User: The target is a (2Fe-2S)-binding protein from Alicyclobacillus, possibly just one domain of it: MSWTRIASVDELSVGAMKQVTVEDEDIALYHLEDGFYATSDACSHASQPLSKGSLTGHVVACPKHGGKFDIHTGQAVAFPCVIPIQVYQVEVRGTEVWLDF

The starting binder is this nanobody: QVQLVESGGGLVQAGGSLTLSCVASGRTVGKYNLGWFRQAPGKEREFVAAIIASNRYPNYADSVKGRFTISRDDAKNTVYLQMNSLKPEETAVYYCAAGRNFYGAGVDRSKLYWGQGTQVTVSS

How does it sit?

Expert: All the structures and binding effects here are predictions, and they may be mistaken. Numbering runs sequentially along each chain, with no antibody scheme.

The binder's CDR1 reaches the target's Met1, Gln86 and terminal Phe101. CDR2 lies along the target's Thr73, Gln75, Pro84 and Val87, while the framework's Phe47 rests on the target's Ile83 and Pro84. CDR3 meets the target's Glu25, Ser40 and the loop from Ala42 to Ala46. This design is our first reference, and any mutant that improves on the reference replaces it.

User: What happens with threonine 28 to asparagine plus asparagine 55 to phenylalanine?

Expert: This mutant is a better predicted binder and becomes the reference. In CDR1, Thr28 has no lasting contact, whereas Asn28 hydrogen bonds to the backbone of the target's Phe101. In CDR2, position 55 trades a hydrogen bond to the target's Thr73 backbone for ring packing against Gln75 and Pro84.

The pose also moves. The binder's Arg27 gains a salt bridge to Glu23, and its Ile52 and Tyr57 reach Ile83, while Phe47 loses its packing and Lys31 its hydrogen bond. Neither mutation can take sole credit.

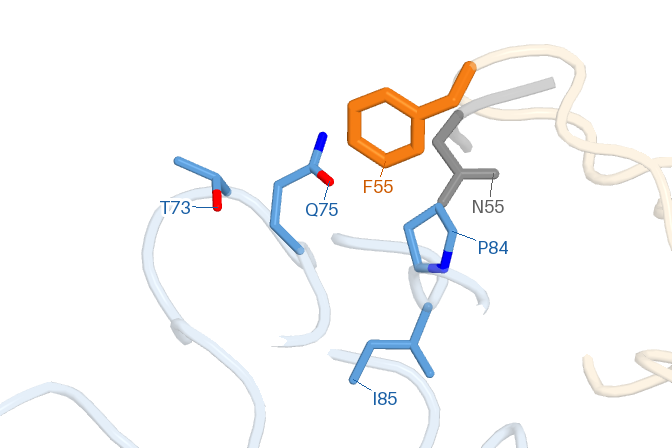
Asparagine 55 to phenylalanine near the target's Thr73, Gln75 and Pro84, with the old binder laid onto the new pose (old side chain gray, new orange, target blue). Only one of the repeated predictions is pictured each time, with dashes for its possible hydrogen bonds; a bond that most other predictions lack is treated as absent in the text.

User: And asparagine 28 to aspartate?

Expert: It is predicted to bind far more weakly. Asp28 only grazes the target's Met1, and both the bond to the Phe101 backbone and the neighboring Arg27 salt bridge disappear. Aspartate lacks the amide's hydrogen bond donor, and its charge is probably unwelcome near the target's terminal carboxylate and Glu23.

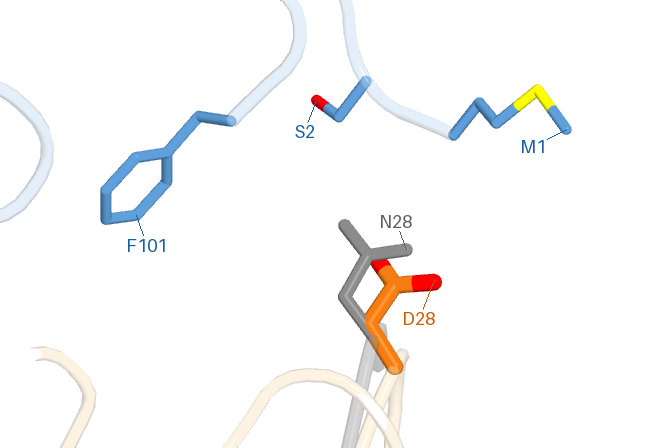
Asparagine 28 to aspartate beside the target's Met1, Ser2 and Phe101.

User: How about serine 54 to glycine with tyrosine 57 to tryptophan?

Expert: The pair is computed to be unfavorable. In the reference, Ser54 hydrogen bonds to the target's Gln86, while glycine keeps no regular contact. Trp57 covers Ile83 and Pro84 just as tyrosine does. The visible loss is at 54, though this mutant cannot separate the two.

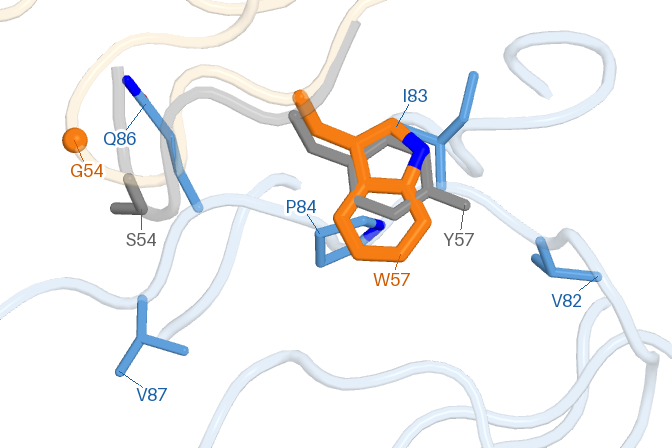
Serine 54 to glycine and tyrosine 57 to tryptophan, with the target's Ile83, Pro84 and Gln86.

User: What does tyrosine 103 to isoleucine do?

Expert: It gives a much poorer predicted binder, with no reliable placement on the target. Tyr103, in CDR3, lies against the target's Ser40, Ser44 and Ile85 and hydrogen bonds to Ser40 and the Gln86 backbone. Short, branched isoleucine has neither the flat ring nor the polar tip, so it likely cannot fill that role.

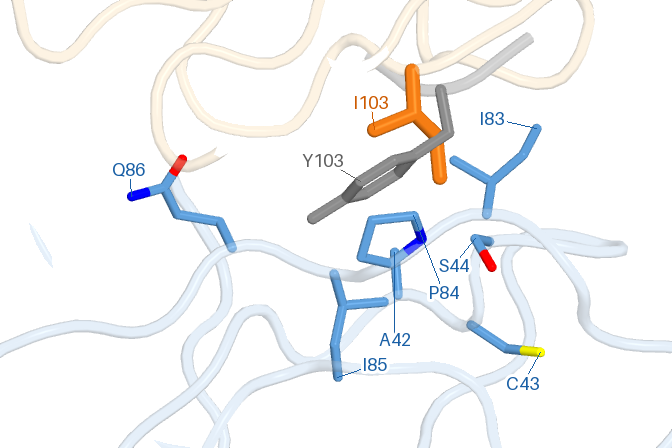
Tyrosine 103 to isoleucine among the target's Ser44, Ile85 and Gln86.

User: Suppose we combine tyrosine 57 to tryptophan with arginine 100 to phenylalanine.

Expert: Predicted binding is far weaker, and the pose becomes uncertain. In the reference, CDR3's Arg100 lies against the target's Glu25 and Phe101, an acidic setting that should suit a positive side chain. Since the earlier Trp57 mutant keeps its packing on Ile83 and Pro84, suspicion falls on Phe100, but that is an inference.

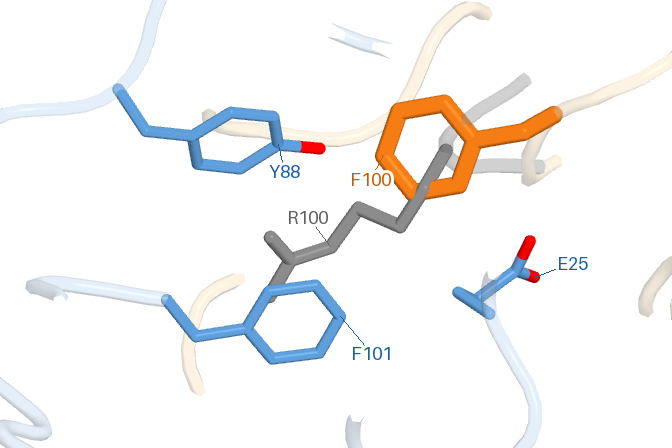
Arginine 100 to phenylalanine, laid onto the reference pose near the target's Glu25, Tyr88 and Phe101.

User: What about serine 54 to glycine alone?

Expert: This is a poorer predicted binder. The hydrogen bond to the target's Gln86 again goes unreplaced, and glycine may also loosen the loop. This mutation could therefore account for the loss seen when it is paired with Trp57.

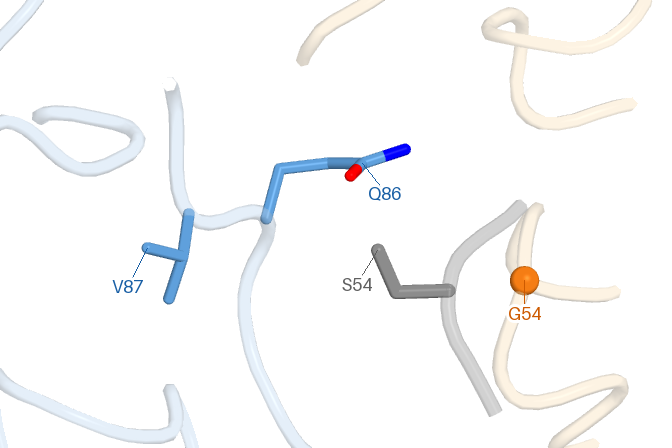
Serine 54 to glycine next to the target's Gln86 and Val87.

User: And isoleucine 52 to leucine together with tyrosine 57 to arginine?

Expert: That combination is computed to be strongly unfavorable, and no dependable pose emerges. Both original CDR2 residues rest on the target's Ile83, and Tyr57 also covers Pro84. Leucine changes the branching and arginine brings charge to a nonpolar patch, so either could spoil the fit.

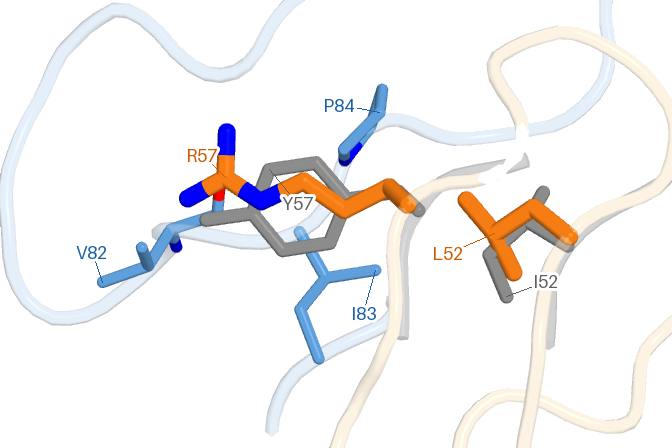
Isoleucine 52 to leucine and tyrosine 57 to arginine by the target's Val82, Ile83 and Pro84.

User: How does serine 54 to lysine with tyrosine 103 to phenylalanine fare?

Expert: The mutant is predicted to bind much more weakly, without a trustworthy pose. Phe103 keeps the ring but lacks the hydroxyl for hydrogen bonding around the target's Ser40 and Gln86. Lys54 puts a long, charged chain where a small serine meets Gln86. Their shares of the loss are unknown.

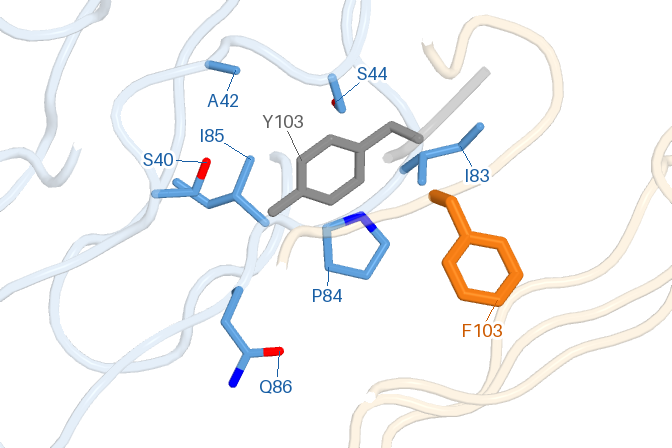
Tyrosine 103 to phenylalanine near the target's Ser40, Ile85 and Gln86.

User: What of arginine 27 to lysine plus arginine 100 to asparagine?

Expert: Together they make a far poorer predicted binder whose position is unresolved. Arg27 hydrogen bonds to the target's Ser2 and pairs with Glu23, and lysine keeps the charge but may not bridge both. Asn100 gives up the length and charge that arginine brings to the target's Glu25 and Phe101. Either could be responsible.

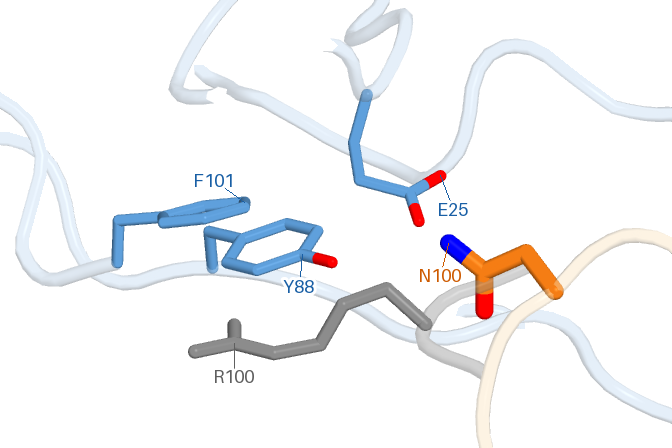
Arginine 100 to asparagine, laid onto the reference pose beside the target's Glu25, Tyr88 and Phe101.

User: And serine 54 to asparagine with glycine 106 to asparagine?

Expert: This pair is computed to be favorable, and both mutations enter the reference. In CDR3, Asn106 keeps glycine's backbone hydrogen bond to the target's Ser47 and adds packing on Ala46. Asn54 only brushes Gln86 and Val87, so serine's hydrogen bond is apparently dispensable here. The new packing may explain the gain, but neither mutation is isolated.

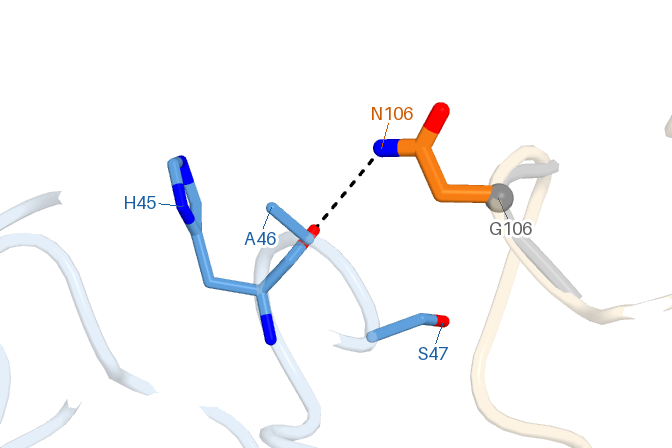
Glycine 106 to asparagine alongside the target's His45, Ala46 and Ser47.

User: What follows from alanine 53 to glutamine?

Expert: It is predicted to bind more tightly and is carried forward. Like alanine, this CDR2 glutamine hardly meets the target's Gln86, so its own contacts don't explain the gain. Its neighbor Asn54, however, now hydrogen bonds to the backbone of the target's Thr73 and Ile85, suggesting an indirect effect on how the loop sits.

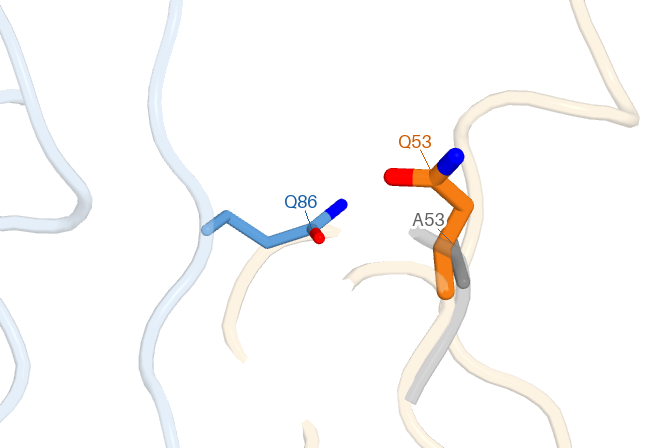
Alanine 53 to glutamine near the target's Gln86.

User: What if we take phenylalanine 55 to asparagine, its starting residue?

Expert: The reversal is computed to be strongly unfavorable. Packing on the target's Gln75 and Pro84 dwindles to a light touch on Gln75, and the binder's Lys31 loses a backbone hydrogen bond to Gln86. This isolates the value of Phe55 in the current reference, where its broad ring probably helps seat CDR2.

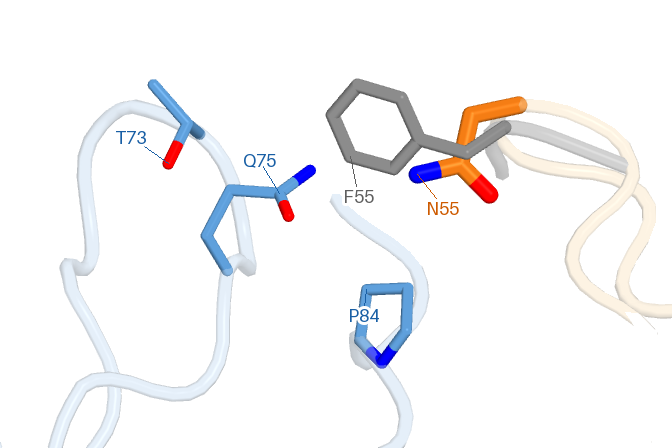
Phenylalanine 55 to asparagine by the target's Thr73, Gln75 and Pro84.

User: How about tyrosine 103 to arginine?

Expert: The result is a much poorer predicted binder. Arg103 still hydrogen bonds to the target's Ser40, adds a bond to the Ala42 backbone, and lies against Ser44, Ile83 and Ile85. But tyrosine's bond to the Gln86 backbone is gone, the binder's Lys31 loses its bond to Gln86, and its Asn101 loses hold of Asp26 and Ala42. The site seems to need tyrosine's particular shape and uncharged polar tip.

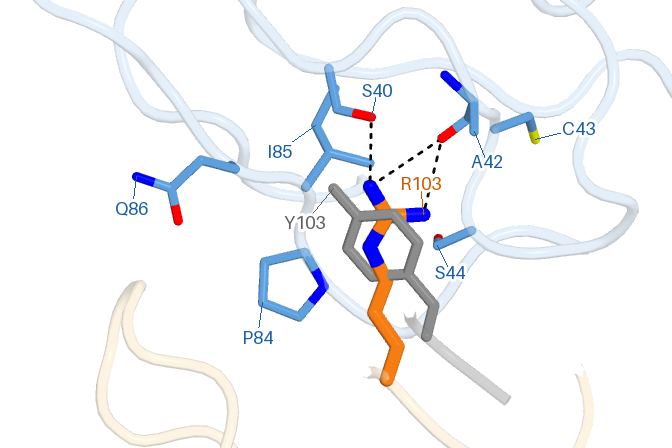
Tyrosine 103 to arginine among the target's Ser40, Ala42, Ile85 and Gln86.

User: And asparagine 101 to serine?

Expert: Predicted binding is tighter, so this becomes the reference. In CDR3, Asn101 hydrogen bonds to the target's Ser40 and Asp26 backbone and rests on Ala42, whereas Ser101 bonds to Ser40 and Glu25. The binder's Tyr103 also gains packing on Ile83 and Gln86. The smaller polar side chain may let that tyrosine settle more closely.

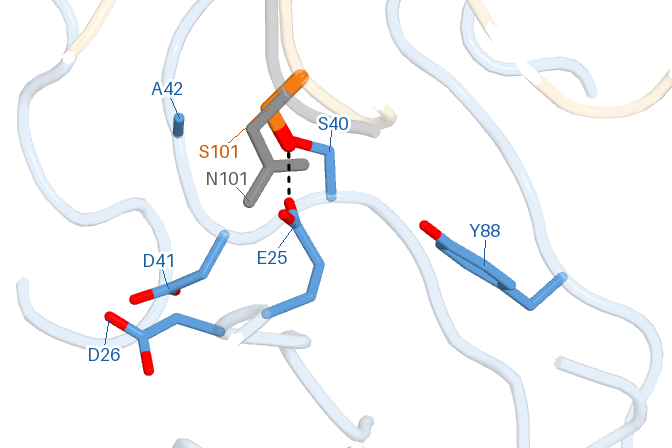
Asparagine 101 to serine near the target's Glu25, Asp26, Ser40 and Ala42.

User: What does serine 101 to glycine do?

Expert: It is predicted to bind more weakly. Glycine loses both hydrogen bonds and scarcely reaches the target's Glu25. Tyr103 gives up its added packing, and the binder's Asn33 loses its bond to Gln86. Small size alone seems insufficient, with the hydroxyl likely holding the loop in place.

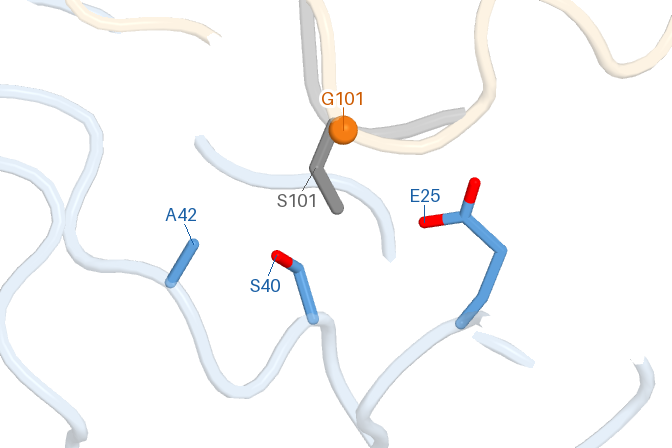
Serine 101 to glycine beside the target's Glu25, Ser40 and Ala42.

User: And asparagine 54 to phenylalanine with serine 101 to tryptophan?

Expert: This mutant is computed to be highly unfavorable, with no convincing pose. Asn54 bonds to the target's Thr73, Ile85 and Gln86, and Ser101 to Glu25 and Ser40. Bulky rings could crowd either polar site, and the blame cannot be divided.

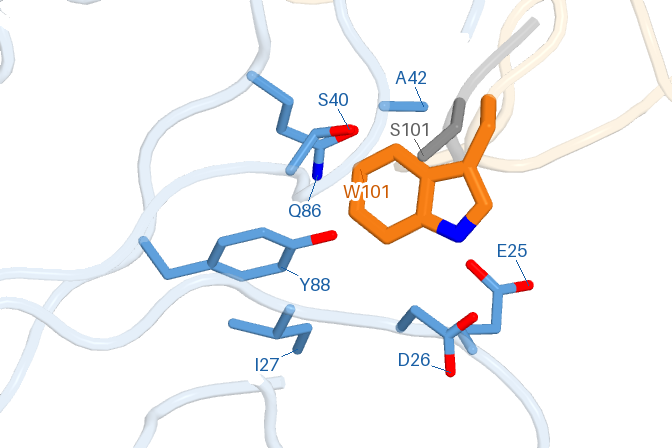
Serine 101 to tryptophan amid the target's Glu25, Asp26, Ser40 and Tyr88.

User: Which design comes out best overall?

Expert: The reference carrying Asn28, Gln53, Asn54, Phe55, Ser101 and Asn106 is a far better predicted binder than the start, and its interface is modelled with confidence. Its sequence is: QVQLVESGGGLVQAGGSLTLSCVASGRNVGKYNLGWFRQAPGKEREFVAAIIQNFRYPNYADSVKGRFTISRDDAKNTVYLQMNSLKPEETAVYYCAAGRSFYGANVDRSKLYWGQGTQVTVSS

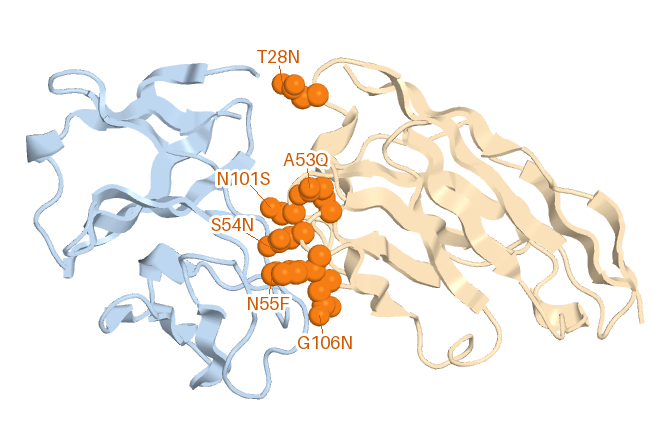
The whole final complex, with the target pale blue, the binder pale orange and side chains that differ from the start as orange spheres.

User: So what does this target want from a binder?

Expert: The predictions favor tyrosine at binder position 103, spanning the target's Ser40, Ser44, Ile85 and Gln86, with a small hydrogen bonding serine at 101 facing Glu25 and Ser40. In CDR2 they favor an aromatic ring at 55 over Gln75 and Pro84, and glutamine at 53 beside an asparagine at 54 that bonds to the target's backbone. In CDR1, a neutral amide at 28 suits the target's terminal Phe101.

With evidence only from paired mutations, they also favor Ile52 and Tyr57 on the nonpolar Ile83 and Pro84 patch, Asn106 by Ser47, and arginines at 27 and 100 near Glu23 and Glu25. They argue against negative charge at 28, glycine at 54 or 101, losing the ring at 55, replacing Tyr103 and, less certainly, bulky side chains at 54 or 101.